The binder covered a mostly hydrophobic patch of β-strands and neighbouring loops, edged by charged side chains and extending to the C-terminal tail. This surface belongs to the molybdopterin synthase sulfur carrier subunit from Lichtheimia, and the design set against it was a helical minibinder of 94 residues.

Target sequence: MSVQVLYFAGAHDITHIKSEEIAIPPSQSAWTLEALINQLVQKYGDELAKLFEQCMFAVNMEAIDKENTRHVILKPGDEIGIIPPVSGG

Starting binder: HSLIERVIAVAEKTSKILKRVAPKSIAYDLVRRAVRALKRAHRKAGPKRQRHVAIVLGRFIVNPVRDYLEDEPGVPKKDRKELKKLAKQLVALV

Predicted complex (target, then binder):
């Protein structure tokens, strides 16, 4: 049972992958977006942590306010978009 | 026009091109779903939420479009130019 994380722009530059399946902890009845973010920071380090300060997040195309990440409960099959600032092209 | 209306207009044009040139692509799937979510917010949300959704999903759409253009050298030149133009318009809006 897992969620899919999509890495764009500067996030992809750090992870070197465009997407990743992350397993939902089986012992937790509620796994939040905040918990996922912390797990990714633990996996990829401070470079990702600093980028996340500037990122926006979406779950299944629903825009998530940063103050609410601890309230968003993730389900199997959820799709999380990591949306860093875009630069002009 | 409001920000969300402007973003929807550009995103719909982007989606229509992708539907024609890459209907089975991940890029079309993501953009199509993002357009649907933008329209839902336009119908149901208040102005502050509409603006937030427009910024988040406008930025989101740029990414799968740019990835598609990088990954697909066979895109017709005219369509490549138009998709680049639309992505640039989204960046300027948000």
């Amino acid at each position: 049972m897992s969620v899919q994380v999509l890495y764009f722009a500067g996030a992809h530059d750090i992870t070197h992958i465009k997407s990743e399946e992350i397993a939902i902890p089986p012992s937790q009845s509620a796994w939040t977006l905040e918990a996922l973010i912390n797990q990714l920071v633990q996996k990829y380090g401070d470079e990702l942590a600093k980028l996340f300060e500037q990122c926006m997040f979406a779950v299944n195309m629903e825009a998530i306010d940063k103050e609410n990440t601890r309230h968003v409960i993730l389900k199997p099959g959820d799709e999380i978009g990591i949306i860093p600032p875009v630069s002009g092209g | 026009h409001s920000l969300i209306e402007r973003v929807i207009a550009v995103a719909e044009k982007t989606s229509k091109i992708l539907k024609r040139v890459a209907p089975k692509s991940i890029a079309y799937d993501l953009v199509r779903r993002a357009v649907r979510a933008l329209k839902r917010a336009h119908r149901k949300a208040g102005p502050k939420r509409q603006r937030h959704v427009a910024i988040v999903l406008g930025r989101f759409i740029v990414n799968p479009v740019r990835d598609y253009l990088e990954d697909e050298p066979g895109v017709p030149k005219k369509d490549r130019k138009e998709l680049k133009k639309l992505a640039k318009q989204l960046v300027a809006l948000v």

Every structure and every effect on binding described here came from a computational model of the interface, and none was measured.

At the start, helix 3 supplied most of the contacts. Binder Phe60 lay against target Phe8, Met61 and Ile83, while binder Ile55, Val56 and Arg59 gathered around target Met56. At the edges, binder Arg33 formed a salt bridge with target Glu79, binder Arg40 and Arg49 with target Glu62, and binder Asp71 with target Lys18. Each mutant carried swaps in the binder and was compared with the running best, initially this starting design.

## Mutant 1: positions 33, 37 and 52

The p.Arg33Glu/p.Ala37Phe/p.His52Tyr mutant showed greatly reduced predicted binding to the target. The binder settled in a different pose. Its residue 33 lost target Met61 and Glu79, plausibly because the new glutamate repelled Glu79. Binder Ala37 had only grazed target Met61, whereas the phenylalanine lay against target Phe8, Ala9, Ile83, Pro84 and Val86.

Binder residue 52 gave up its hydrogen bond to target Asp65, packed against target Leu6, Phe8, Ala58, Met61 and Gly81, and hydrogen-bonded to the backbone of the last two. These new contacts did not make a better interface, and no single swap could be blamed.

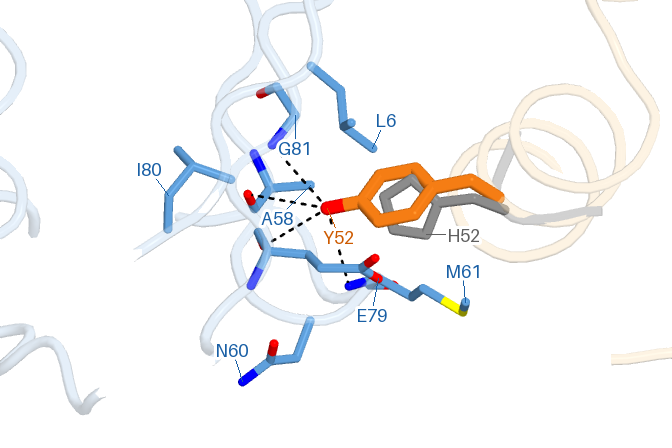
The p.His52Tyr swap, with the old binder laid onto the new pose, the old side chain in gray, the new one in orange, and target residues including Leu6, Ala58, Met61 and Gly81 in blue. Only one of the repeated predictions is pictured each time, with dashes for its possible hydrogen bonds; the text follows the consensus of the predictions, so the two can differ.

## Mutant 2: positions 30, 63 and 67

In silico, the affinity of p.Leu30Arg/p.Asn63Ala/p.Asp67Glu declined sharply relative to the running best. Binder Arg30 reached target Met61 and paired with target Glu79, both of which leucine had only brushed. However, alanine at binder position 63 nearly let go of target Phe8, and glutamate at 67 lost the aspartate's faint contacts. Binder Arg49 also switched from target Glu62 to Asp65, binder Arg59 left target Met56, and binder Asp71 lost its bridge to target Lys18.

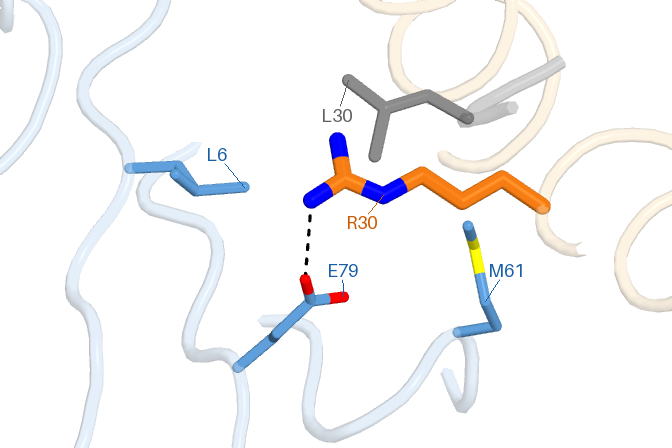
The p.Leu30Arg swap beside target Leu6, Met61 and Glu79.

## Mutant 3: positions 30, 40 and 56

Binding was modelled for p.Leu30Asp/p.Arg40Gln/p.Val56Leu, which hurt it severely. No reliable pose emerged, so any explanation rested on the old contacts. The swaps put an acid near target Glu79, removed the charge that had paired with target Glu62, and enlarged a valine seated against target Met56 and Ala63. Repulsion, lost attraction and crowding could each have contributed.

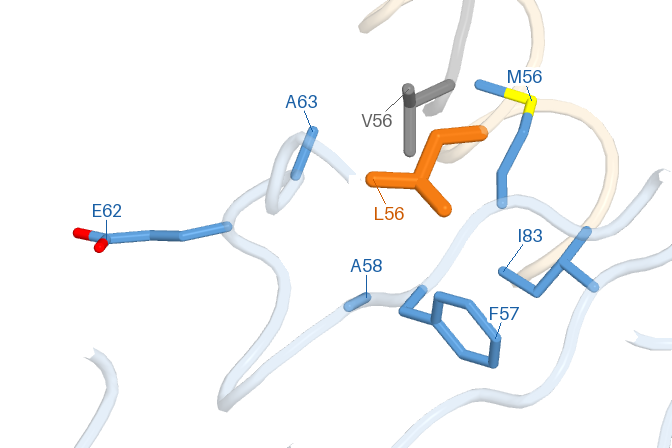
The p.Val56Leu swap among target residues including Met56, Ala58 and Ala63.

## Mutant 4: position 30

With p.Leu30Arg alone, predicted binding went down. The arginine turned leucine's marginal contacts into packing against target Leu6 and Met61 and a salt bridge with target Glu79. Yet as in mutant 2, binder Arg49 moved from target Glu62 to Asp65, binder Arg59 left target Met56, and binder Asp71 no longer bridged to target Lys18. The local gain apparently cost more elsewhere. The steeper fall in mutant 2 suggested that its other swaps had done further harm.

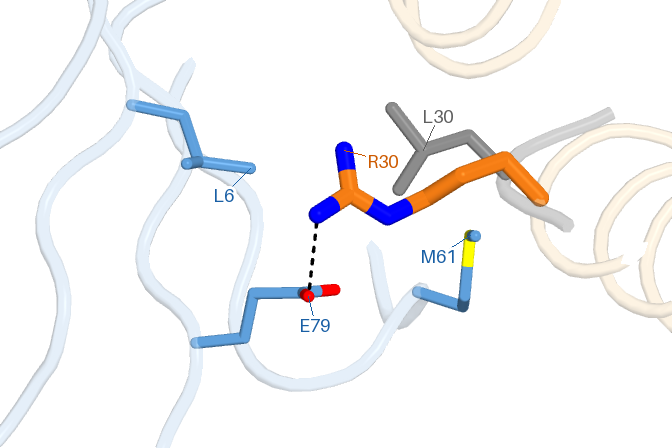
The p.Leu30Arg swap with target Leu6, Met61 and Glu79.

## Mutant 5: positions 56, 67 and 91

Introducing p.Val56Ala/p.Asp67Glu/p.Val91Arg was predicted to lower binding to the target. The smaller binder Ala56 kept target Met56 but lost target Ala63. Binder Arg91 still lay against target Val86, though it put a charged side chain beside a nonpolar one. Either change might have outweighed the gains at binder Glu67, which now packed against target Phe8 and hydrogen-bonded with target Ala9 and Lys18, but the effects were not separated.

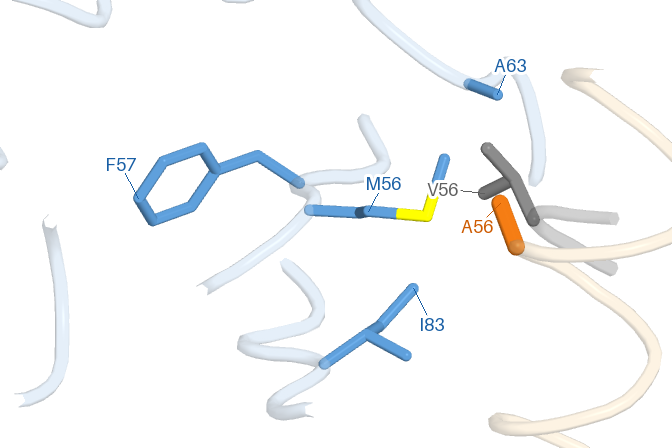
The p.Val56Ala swap facing target Met56, Phe57, Ala63 and Ile83.

## Mutant 6: position 20

The calculation placed p.Arg20Lys level with the running best. Neither side chain at this helix 1 position made lasting contact with the target, and the positive charge was preserved. The swap was not kept.

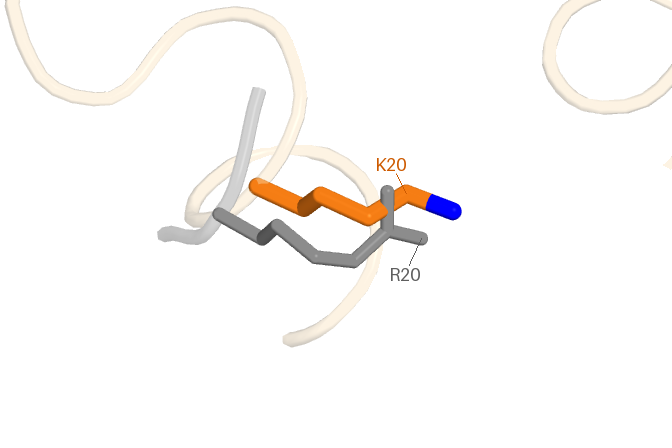
The p.Arg20Lys swap, with no target residue close enough to draw.

## Mutant 7: positions 37, 60 and 71

The p.Ala37Met/p.Phe60Trp/p.Asp71Thr mutant showed much weaker computed binding. It could not be placed on the target with confidence. Tryptophan may have been too bulky for the space that binder Phe60 filled among target Phe8, Met61 and Ile83. However, the mutant also removed the charge paired with target Lys18 and lengthened a side chain near target Met61, so the cause stayed open.

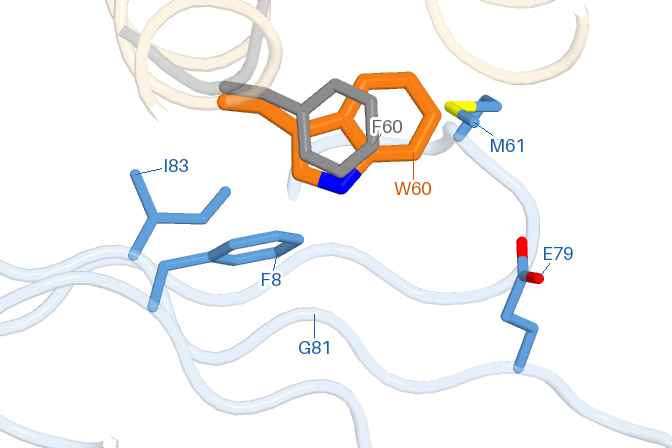
The p.Phe60Trp swap, with the mutant laid onto the earlier pose, near target residues including Phe8, Met61 and Ile83.

## Mutant 8: positions 49, 57 and 71

In silico, the affinity of p.Arg49Phe/p.Leu57Val/p.Asp71Tyr fell far below that of the running best. Again there was no trustworthy pose. Uncharged aromatic rings could not replace the salt bridges from binder Arg49 to target Glu62 and from binder Asp71 to target Lys18. Valine also offered less reach toward target Met61 than binder Leu57 had. Together, the swaps probably loosened helix 3 at both ends and in the middle.

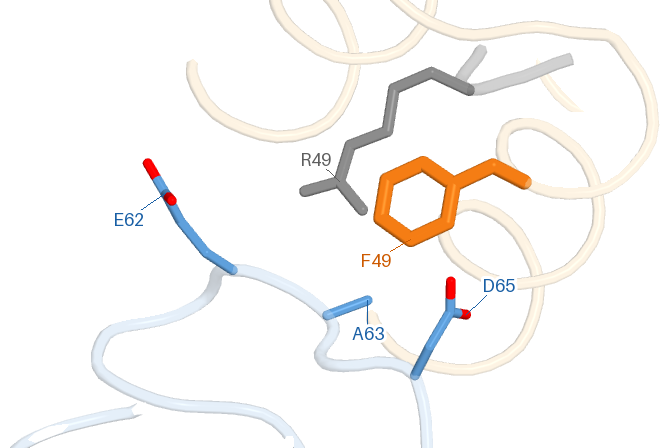
The p.Arg49Phe swap beside target Glu62, Ala63 and Asp65.

## Mutant 9: position 28

Binding was modelled for p.Tyr28Phe, which neither helped nor hurt. This helix 2 ring had no stable contact with the target, with or without its hydroxyl. The starting design remained the running best.

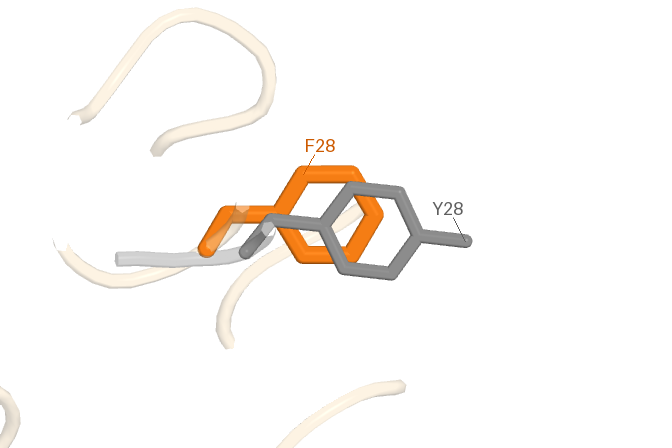
The p.Tyr28Phe swap, with no target residue near enough to show.

## Mutant 10: positions 14, 30 and 64

With p.Thr14Ile/p.Leu30Arg/p.Pro64Thr, predicted binding went up, and this mutant became the running best. Binder Arg30 packed against target Leu6 and bridged to target Glu79. Binder residue 14 stayed off the interface, and residue 64 only skimmed target Phe8 before and after. Elsewhere, binder Phe60 gained target Leu6, while target Lys18 gained packing from binder Asp67 and a salt bridge from binder Glu70.

Because p.Leu30Arg had been harmful alone, the improvement appeared to need one or both of its companions. Replacing a proline may have let helix 3 sit better, and isoleucine may have firmed up the binder's own packing, but neither swap was tested separately.

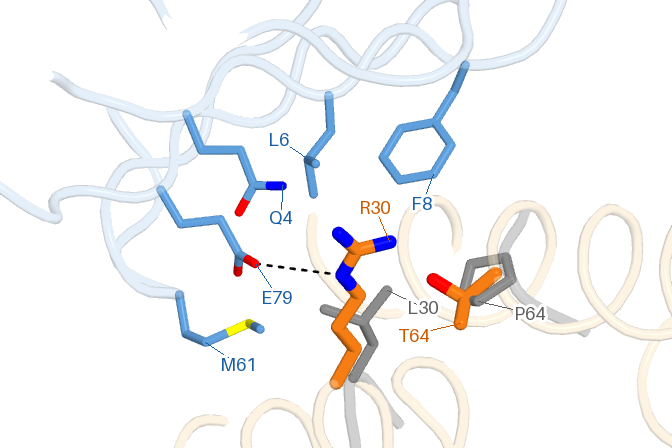
The p.Leu30Arg/p.Pro64Thr swaps with target Gln4, Leu6, Phe8, Met61 and Glu79.

## Mutant 11: position 63

Introducing p.Asn63Phe raised predicted binding, and the swap was carried into a new running best. The binder's asparagine had rested against target Phe8 alone, whereas phenylalanine also reached target Ala9, Ile83, Pro84 and Val86. A large nonpolar ring probably suited this patch because it could bury hydrophobic surface that a small polar amide left exposed. Binder Arg30 lost its bridge to target Glu79, which suggested that this pairing was dispensable.

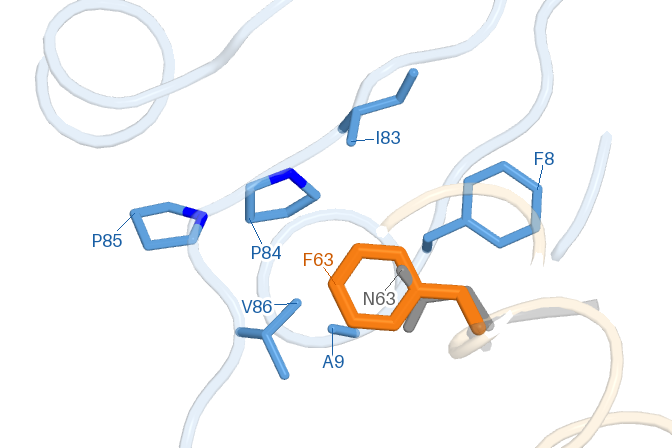
The p.Asn63Phe swap among target Phe8, Ala9, Ile83, Pro84, Pro85 and Val86.

## Mutant 12: position 59

The calculation placed p.Arg59Tyr below the running best. By this stage binder Arg59 lay along target Ile83 and Val86. Tyrosine kept both and added target Met56, and binder Arg30 regained its bridge to target Glu79. The contacts did not explain the decline, although a broad, rigid ring may have fitted less comfortably than the flexible arginine.

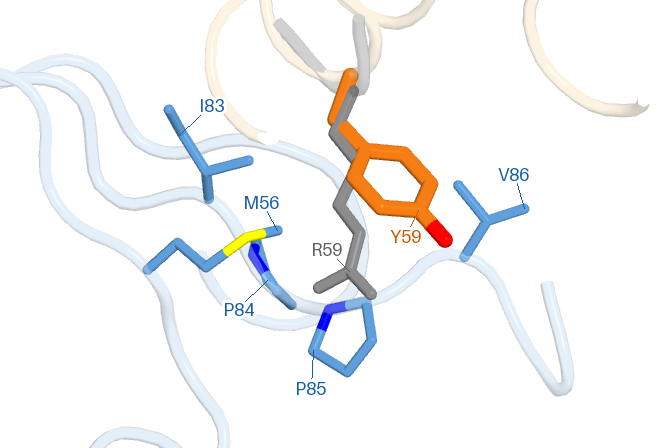
The p.Arg59Tyr swap near target residues including Met56, Ile83 and Val86.

## Mutant 13: position 66

The p.Arg66Ser mutant showed essentially unchanged predicted binding. Binder Arg66 had hydrogen-bonded to the backbone of target Ser87, and serine made no lasting contact. A bond to the probably mobile tail seemed to be worth little. Arginine stayed in the running best.

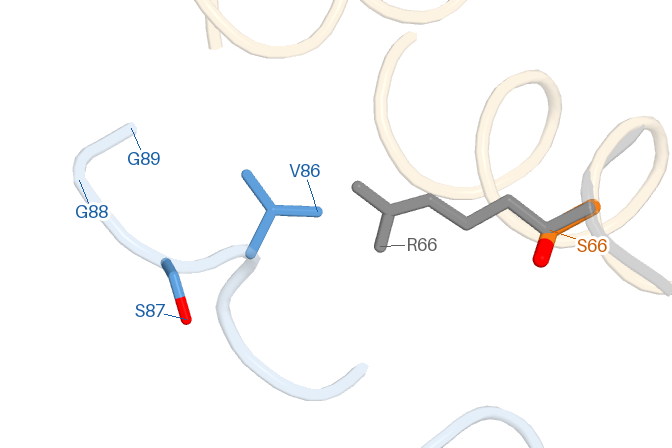
The p.Arg66Ser swap beside target Val86, Ser87, Gly88 and Gly89.

## Mutant 14: position 52

In silico, the affinity of p.His52Lys was on par with the running best. Lysine preserved the histidine's packing against target Met56 and replaced its hydrogen bond to target Asp65 with a salt bridge. Both side chains offer some nonpolar surface and a polar donor, which may have made them interchangeable. The swap was not adopted.

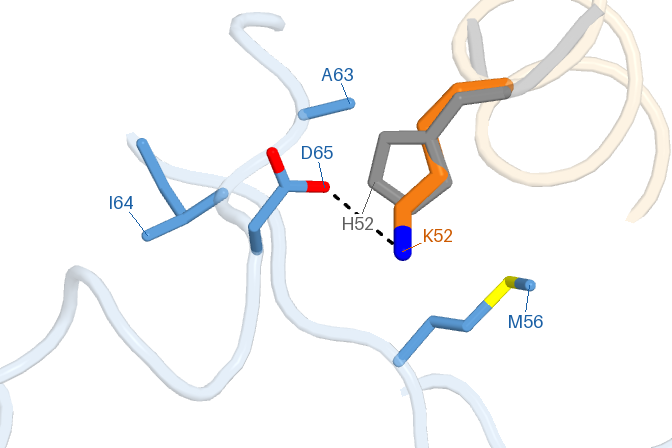
The p.His52Lys swap with target Met56, Ala63, Ile64 and Asp65.

## Mutant 15: position 66 revisited

Binding was computed for p.Arg66Met, which made no clear difference and was set aside. Like serine, methionine gave up the hydrogen bond to target Ser87 and found no stable partner. The similar result for a short polar and a long nonpolar side chain implied that this position contributed little.

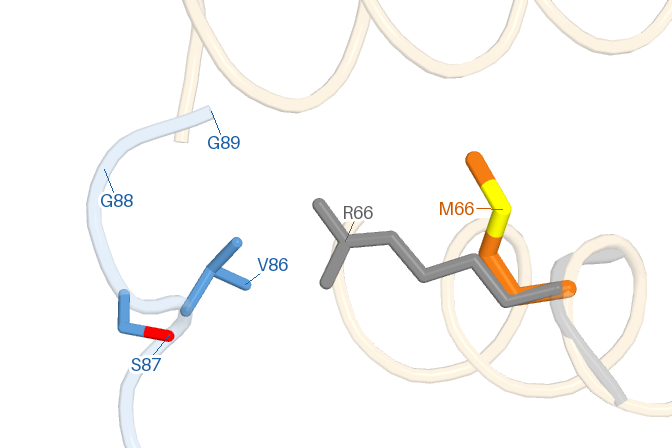
The p.Arg66Met swap alongside target Val86, Ser87, Gly88 and Gly89.

## Mutant 16: position 59 revisited

With p.Arg59Val, predicted binding stayed put, and the running best was unchanged. Valine kept the arginine's contacts with target Ile83 and Val86 and added target Met56, just as tyrosine had. Since valine was tolerated, the tyrosine's disadvantage more likely came from its size or shape than from the loss of positive charge.

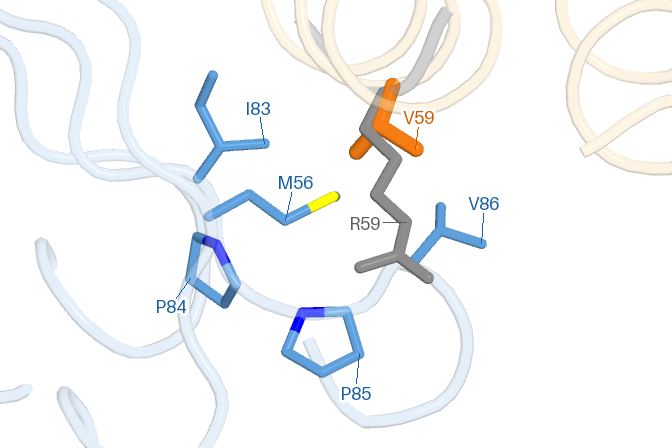
The p.Arg59Val swap facing target residues including Met56, Ile83 and Val86.

## Mutant 17: position 40

The calculation put p.Arg40Leu about level with the running best. Binder Arg40 had bridged to target Glu62 at the start but now barely reached it, so little was given up when leucine made no stable contact. The swap was not retained.

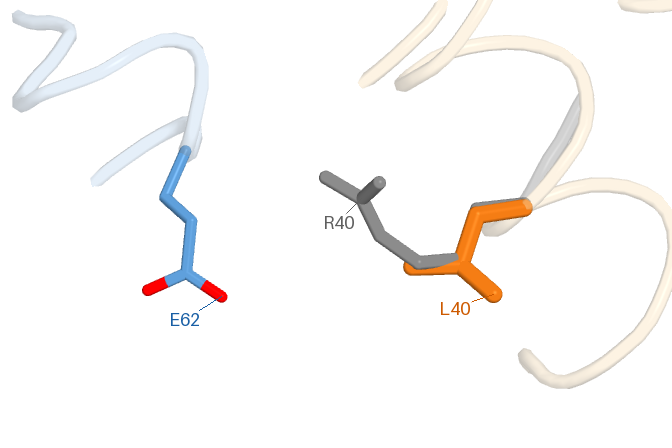
The p.Arg40Leu swap near target Glu62.

## The best design and what the target favors

The best design overall was mutant 11, carrying p.Thr14Ile/p.Leu30Arg/p.Asn63Phe/p.Pro64Thr. It was predicted to bind far better than the starting design, and its interface was modelled with confidence.

Final binder: HSLIERVIAVAEKISKILKRVAPKSIAYDRVRRAVRALKRAHRKAGPKRQRHVAIVLGRFIVFTVRDYLEDEPGVPKKDRKELKKLAKQLVALV

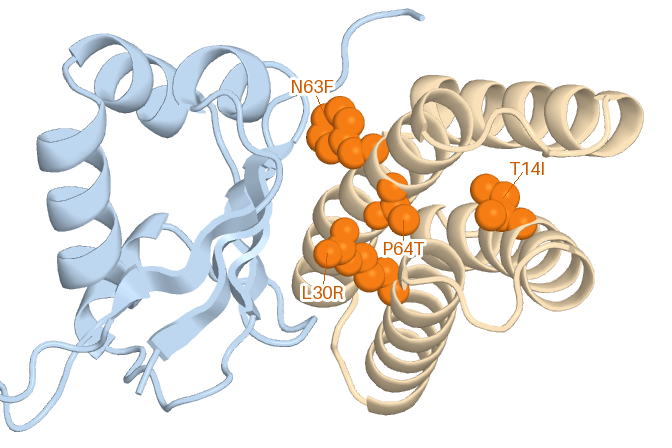
The whole final complex, with the target in pale blue, the binder in pale orange, and side chains that differ from the start as orange spheres.

The predictions favored a hydrophobic face on helix 3. The clearest evidence was for phenylalanine at binder position 63, spanning the patch from target Phe8 to Val86. Beside it, binder Phe60 covered target Leu6, Phe8, Met61 and Ile83. Aliphatic side chains completed the surface, with binder Ile55 and Val56 on target Met56, binder Leu57 on target Met61, and binder Val91 from helix 4 on target Val86.

Around that core, the favored design kept complementary charges: binder Arg33 for target Glu79, binder Arg49 for target Glu62, and binder Asp71 for target Lys18. Binder position 52 accepted histidine or lysine opposite target Asp65, and position 59 accepted arginine or valine. Binder positions 20, 28, 40 and 66 tolerated the swaps tried.

The predictions argued against tyrosine at binder position 59, and against arginine at 30 without the accompanying swaps at 14 and 64. They also disfavored mutants that removed or reversed the charges at 33, 49 or 71, or resized the side chains at 37, 56, 57 or 60, although those changes were only tried in combination. Overall, they favored covering more of the target's hydrophobic patch while keeping the established packing and the salt bridges from binder Arg33, Arg49 and Asp71 in place.